# Binder variants against a bacterial nucleoside deaminase

Target, a bacterial nucleoside deaminase: MNYENYVDLAIESAIKSAVNGNLPYGCILLSPEGQVIETGENSILTKPDLIGHAEINLIQALKNKYSSDYLKQCTIVTSDEPCSMCSSAIYWAGFNRLIYGLSKQRFYREFGRDNPDWDFEISAKDILSKGGRDTEVIGPFLEDKILEMHKAYKAGKLK

Starting minibinder: MSKYEQSMSEIKKLRKRFKNEGIKEIGAQLVDASAFQDGKKRRAAFKKIAKKYGINLDQVALIMFIVLVLPDA

A model of the two together, with the target as the first chain:
């Protein structure tokens, strides 16, 4: 299982999101065989869209392409641990596995809480554990890489 | 060919075309442009840089991935 390679692809999608003028968050959906069958980018700034997180956009792009039985065998891979909104959306999309890169705990430790009115700290595992269906949560991966991406984005500088 | 292998192959092509110094030069401009808070202005700045170097926005994203995420070659 190439978890770090999958997270690298989610990081690539996050960088593409930033290149397209949005926030640096990205995700991919893997088939049961490990093939990328969908990607998600952030769209908060350019549409604009108040809830245009990468995970939401990925799930909406699925429309009705796949049966629920198929989706329950799929894995979503995210550059950053999903927020409470996206963790809930992941549950209702029916994916059996979440792999994530940078944890929220590590992000807050590195960057602080610049705007506490917008903090909504609850782990993806906590939310997903409340559902009646099991969702495997695997992470973190590549946190230093993803932190450097965020530092460069915030500062406008090369590492 | 997996998606990961495709991305790595495209990265190899970019490294060959621009060399390390070119990747660093382009990457510095992209990182500067990434600091724009206005998303439409940021996208426009990336498009100008892409045009300057004869690349598309997917290649812009890969160059940023090289300079921000991958170790030096």

All structures and outcomes here are computed predictions of how well the two proteins fit together, and none has been checked by experiment.

## Ala28Val

What does a branched side chain do at position 28, in the binder's second helix? Ala28Val is predicted to impair binding. Neither this mutant nor the starting design, which serves as the parent sequence, can be placed reliably on the target, so contacts offer no explanation.

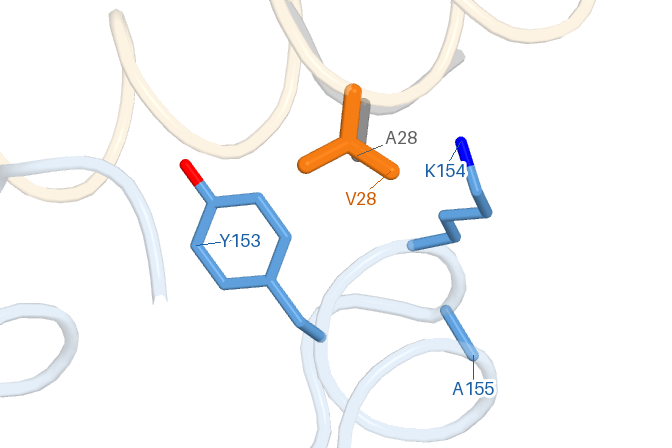
Ala28Val near target Tyr153, Lys154 and Ala155, with the old binder overlaid on the new pose, the old side chain gray, the new one orange and target residues blue. These views use one predicted model apiece and draw its polar contacts as dashes; the text follows the consensus of the predictions, so the two can differ.

## Phe65Leu

Does it matter whether binder position 65, in helix 4, is aromatic? Phe65Leu leaves predicted binding about the same and is not kept. Both side chains are hydrophobic, but with both poses uncertain, the tie says little about the ring's value in a formed interface.

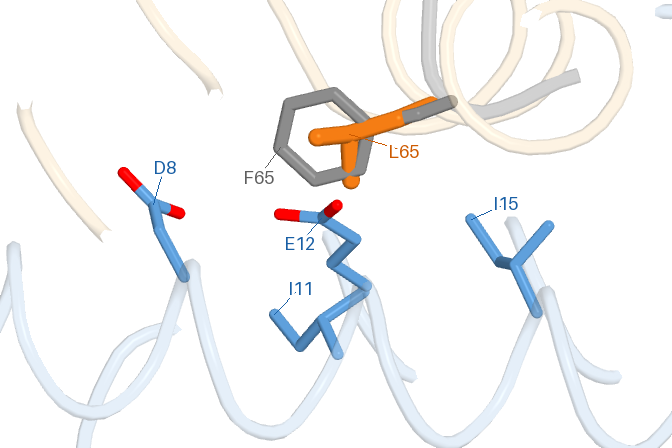
Phe65Leu beside target Asp8, Ile11, Glu12 and Ile15.

## Gly39Leu

How does the binder respond when a glycine in helix 3 becomes leucine? The predicted effect of Gly39Leu is negative. Neither version docks convincingly. Glycine may allow a backbone shape that leucine disfavors, though this is an inference from general chemistry.

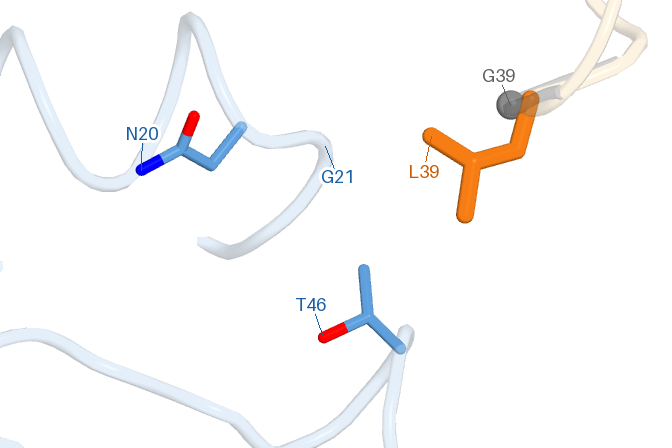
Gly39Leu with target Asn20, Gly21 and Thr46, the old binder overlaid on the new pose.

## Arg43Ser

What follows from trading a long, charged side chain in binder helix 3 for a short, polar one? Arg43Ser makes little difference to predicted binding, and the parent sequence stays. Arginine has no dependable placement to compare, while serine only grazes target Val19, Asn20 and Gly21, probably too lightly to hold the binder.

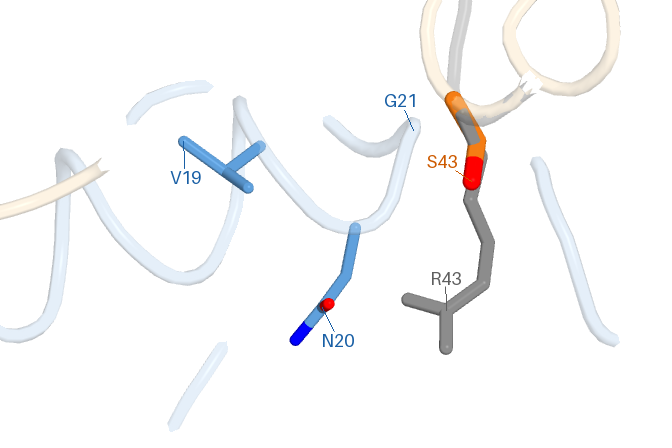
Arg43Ser near target Val19, Asn20 and Gly21.

## Val31Leu+Leu68Lys

What if a larger hydrophobic residue in binder helix 2 accompanies a new charge in helix 4? Val31Leu+Leu68Lys is a poorer predicted binder. The pose is unresolved before and after, and the loss cannot be assigned to either edit.

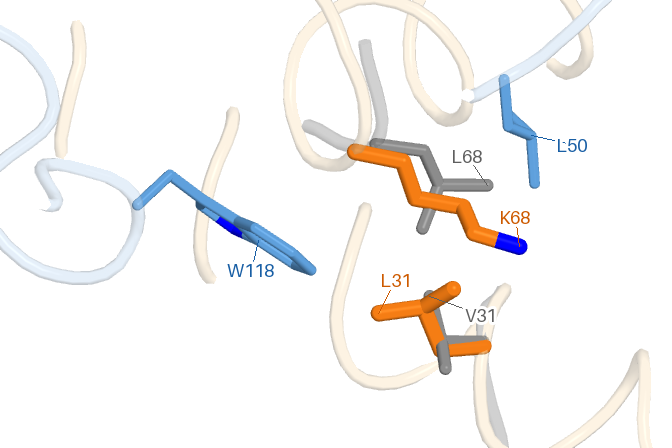
Val31Leu+Leu68Lys with target Leu50 and Trp118, the old binder overlaid on the new pose.

## Ala61Phe+Leu68Phe

How do two added aromatic rings affect binder helix 4? Ala61Phe+Leu68Phe is expected to reduce affinity. Excess bulk is one possible cause, but there are no trustworthy contacts to confirm it, and neither edit is tested alone.

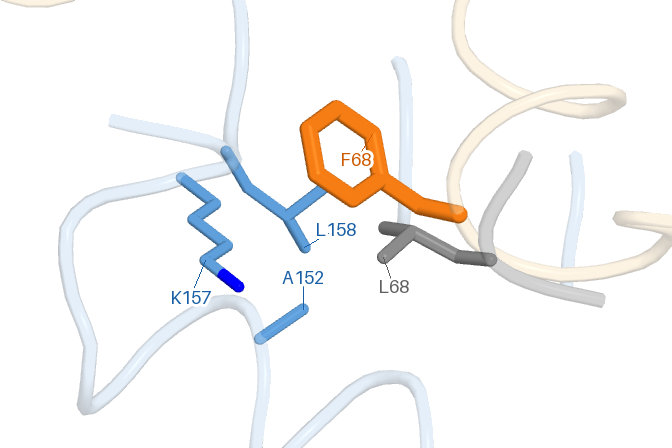
Leu68Phe beside target Ala152, Lys157 and Leu158.

## Leu57Pro

What does proline do at binder position 57, in helix 4? Leu57Pro is predicted to impair binding. Neither pose is reliable, but proline lacks the backbone hydrogen used in helical hydrogen bonds, so it may disturb the helix while also removing leucine's reach.

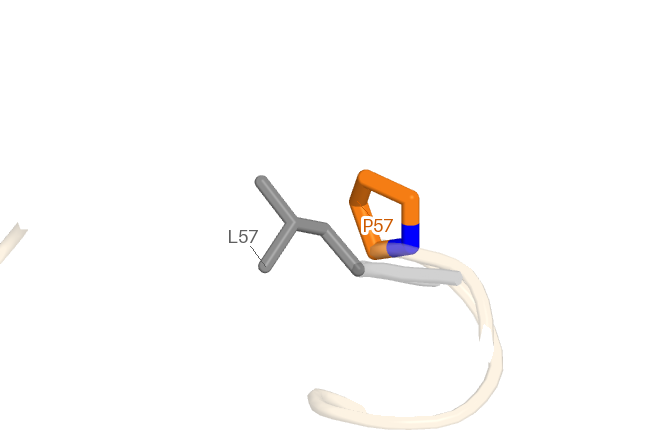
Leu57Pro, the old binder overlaid on the new pose, with no target residue close enough to draw.

## Phe46Ser

What happens when a ring in binder helix 3 gives way to a small hydroxyl side chain? Phe46Ser has a negative predicted effect. Docking is uncertain for both sequences. The lost hydrophobic surface could matter to the binder's fold, its interface or both.

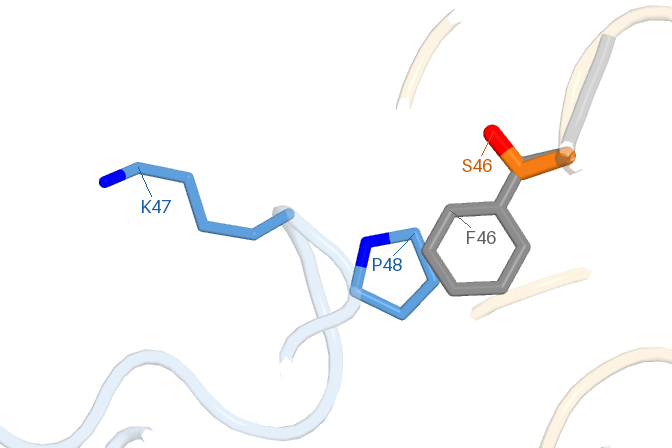
Phe46Ser with target Lys47 and Pro48, the old binder overlaid on the new pose.

## Tyr4Phe

What comes of removing the hydroxyl from binder Tyr4, in helix 1? The Tyr4Phe mutant is a poorer predicted binder. Its ring can no longer form tyrosine's hydrogen bonds, although neither model is settled enough to identify a lost partner.

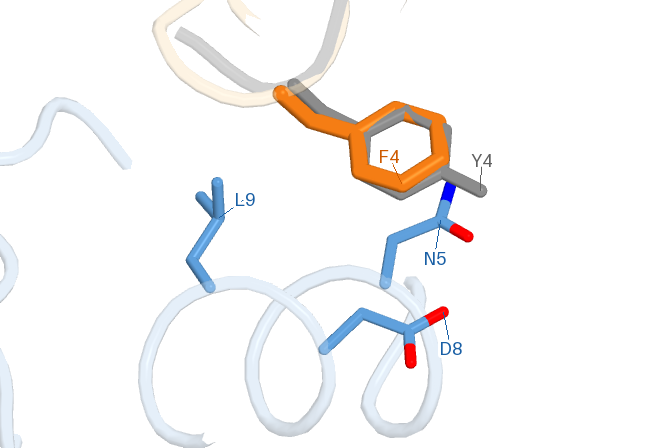
Tyr4Phe beside target Asn5, Asp8 and Leu9.

## Asp32Leu

How does a hydrophobic residue compare with an acidic one in binder helix 2? Asp32Leu is expected to reduce affinity. With no clear placement for either version, the cause remains open.

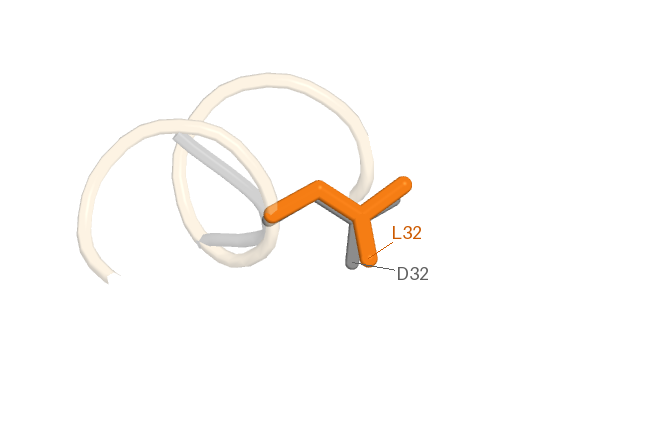
Asp32Leu, the old binder overlaid on the new pose, with no target residue within drawing range.

## Met64Tyr

Does tyrosine suit binder position 64, in helix 4? The predicted effect of Met64Tyr is negative. A broad, rigid ring may fit less readily than a flexible chain, but both poses are too doubtful to show this.

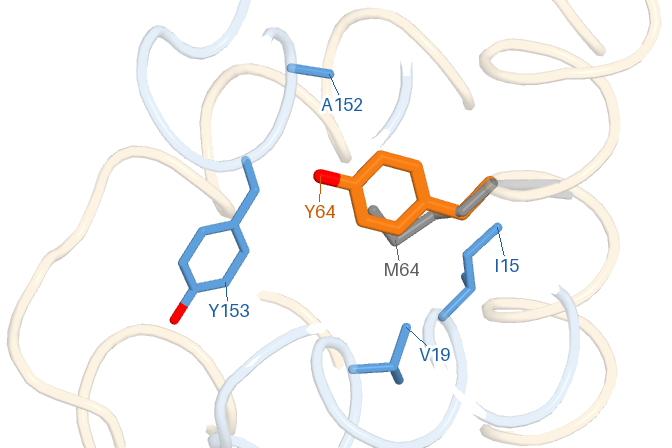
Met64Tyr among target Ile15, Val19, Ala152 and Tyr153.

## Ala28Lys

What does a positive charge do at binder position 28? Ala28Lys is about neutral for predicted binding, so the starting design remains the parent sequence. Docking stays unresolved. Alanine and lysine both favor helices more than valine does, which might explain why lysine is tolerated here and valine is not.

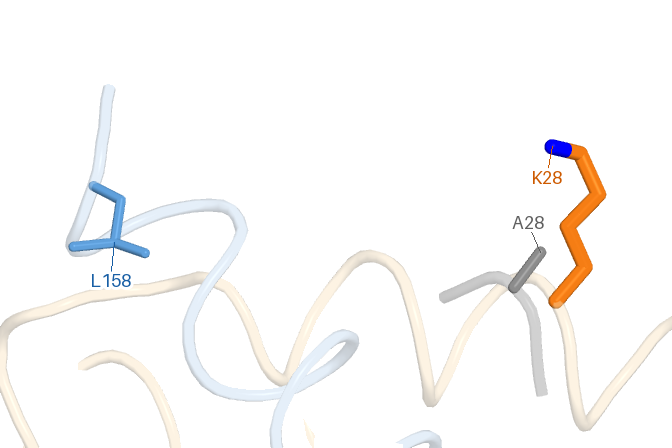
Ala28Lys near target Leu158.

## Ala61Val

What do two extra methyl groups do at binder position 61, in helix 4? Ala61Val is predicted to improve binding greatly, and this mutant becomes the parent sequence. Where the alanine version has no dependable pose, Val61 rests against target Ile15, Lys16 and Val19.

These residues lie together on one target helix, where two branched side chains and the hydrocarbon stem of lysine offer a nonpolar patch. Valine plausibly fills space that alanine leaves empty. Phenylalanine may be too large, though its pairing with Leu68Phe prevents a firm conclusion.

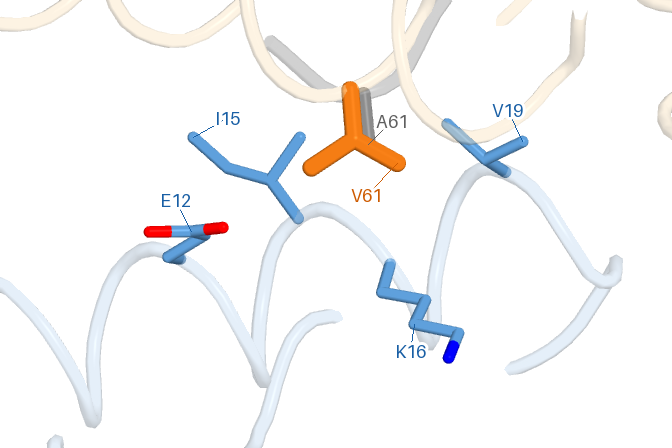
Ala61Val with target Glu12, Ile15, Lys16 and Val19.

## Tyr4Gln

Can glutamine stand in for binder Tyr4? Tyr4Gln is predicted to impair binding and is dropped. Tyrosine lies across target Asn5, Asp8 and Leu9, whereas glutamine reaches only Asn5 and Leu9. Binder Lys3 also loses touch with target Leu9. Together with Tyr4Phe, this suggests that the site favors a broad ring and a polar tip in the same side chain.

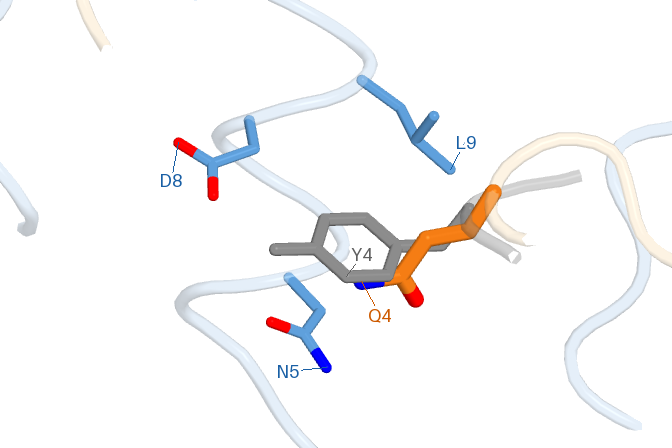
Tyr4Gln beside target Asn5, Asp8 and Leu9.

## Ser34Phe

What happens when a small polar residue in binder helix 2 becomes aromatic? Ser34Phe is a far better predicted binder and becomes the parent sequence. Serine only brushes target Ala152, Tyr153 and Gly156, while phenylalanine settles among Ala18, Met149, Ala152 and Tyr153. The ring thus spans two target helices, and burying their largely nonpolar surface probably drives the gain.

Other contacts change too. Binder Gln37 meets target Lys157, binder Leu68 meets target Met149, and binder Arg42 forms a hydrogen bond to the backbone of target Ala18. In exchange, binder Val31 leaves target Ala152, Gly156 and Lys157.

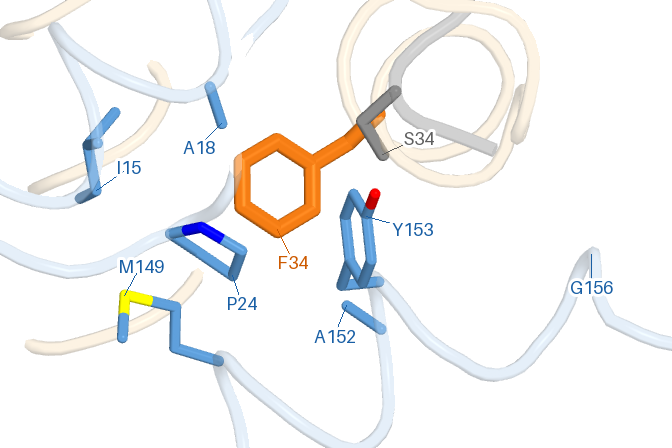
Ser34Phe amid target residues including Ala18, Met149, Ala152 and Tyr153.

## Tyr4His+Arg42Tyr

How does the binder fare with histidine in helix 1 and tyrosine in helix 3? Tyr4His+Arg42Tyr is expected to reduce affinity sharply and is not kept. In the parent sequence, Tyr4 hydrogen-bonds to target Asn5 and also lies against Asp8 and Leu9. Binder Arg42 bonds to the backbone of target Ala18, Gly21 and Asn22 and leans on Gly21 and Tyr153.

Neither replacement holds a lasting contact. The pose shifts, separating binder Phe34 from target Met149 and Ala152, and binder Gln37 from target Lys157. Arginine can donate several hydrogen bonds where the target helix turns into a loop, which tyrosine probably cannot match, but each edit's share of the loss is unknown.

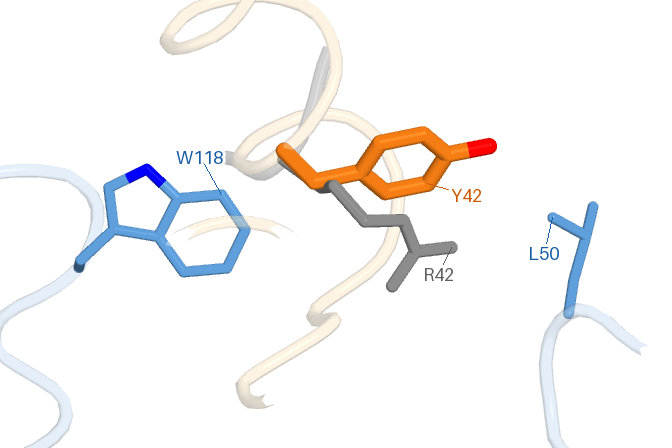
Arg42Tyr with target Leu50 and Trp118, the old binder overlaid on the new pose.

## Phe36Ile

What does exchanging a ring for a branched side chain do in a binder loop? The predicted effect of Phe36Ile is positive, and the edit is carried forward. Neither residue touches the target consistently, so contacts do not explain the gain. An indirect effect on the loop between binder Phe34 and Arg42 is possible.

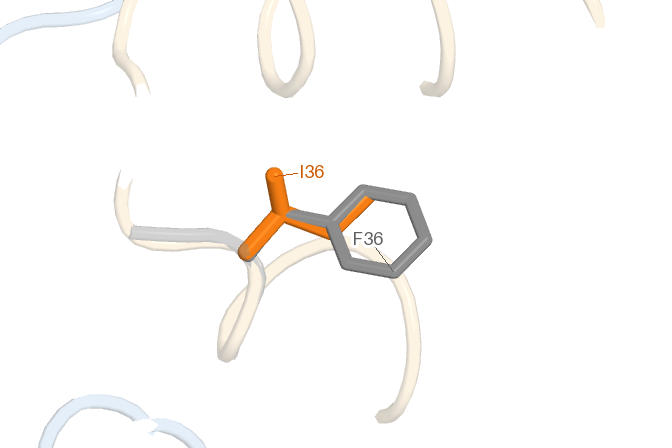
Phe36Ile, with no target residue near enough to appear.

## Met64Leu+Leu70Lys

What results from leucine in binder helix 4 combined with lysine in the loop beyond it? Met64Leu+Leu70Lys is expected to enhance affinity, and both edits are kept. Binder Leu64 sits against target Ile15, as methionine does. Binder Leu70 has no regular partner, whereas Lys70 forms a salt bridge with target Asp8.

Binder Tyr4 also gains a hydrogen bond to target Asp8, and binder Leu57 reaches target Val19. The new charge pair is a plausible contributor, but neither edit is isolated, so neither can take the credit.

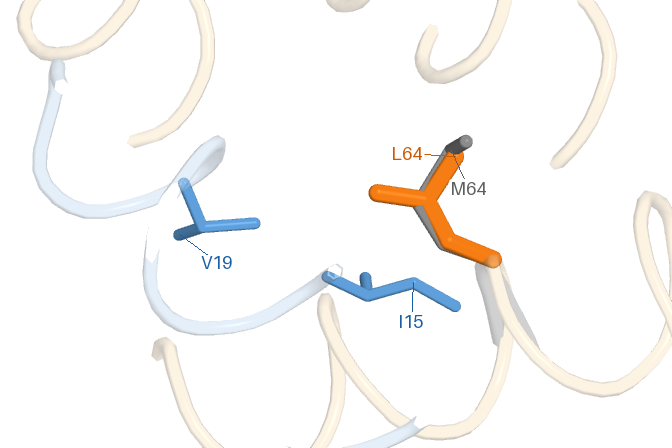
Met64Leu beside target Ile15 and Val19.

## What this target wants from a binder

The best design in the series carries Ser34Phe+Phe36Ile+Ala61Val+Met64Leu+Leu70Lys and is a far better predicted binder than the start.

Its sequence: MSKYEQSMSEIKKLRKRFKNEGIKEIGAQLVDAFAIQDGKKRRAAFKKIAKKYGINLDQVVLILFIVLVKPDA

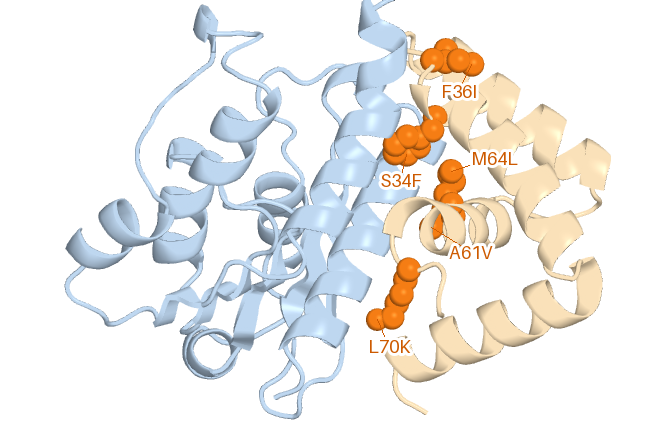
The whole final complex, with the target pale blue, the binder pale orange and side chains that differ from the start as orange spheres.

The predictions favor hydrophobic coverage of two neighboring target patches, and each large gain comes from enlarging a small side chain there. On the patch around target Ile15 and Val19, they favor a compact, branched residue at binder position 61. In the confidently modelled final complex, binder Phe46, Leu57 and Val60 join it on Val19, while binder Leu64 and Phe65 cover Ile15. On the patch formed by target Ala18, Met149, Ala152 and Tyr153, they favor an aromatic ring at binder position 34.

Around these patches, the models favor matched polar groups. Binder Arg42 donates hydrogen bonds to the target backbone at Ala18, Gly21 and Asn22, and binder Tyr4 presents a ring and hydroxyl to target Asn5 and Asp8. Binder Lys70 supplies a positive charge beside the same aspartate. Hydrogen bonds from binder Ser7 to target Glu12 and from binder Gln37 to the backbone of target Tyr153 also appear, though no mutant tests them.

The predictions argue against replacing binder Tyr4, especially along with Arg42. They also disfavor valine at binder position 28, leucine at 32 or 39, serine at 46, proline at 57, tyrosine at 64 and both paired edits involving Leu68. Those latter comparisons come from binders with uncertain poses, so they are weaker guides to the final interface.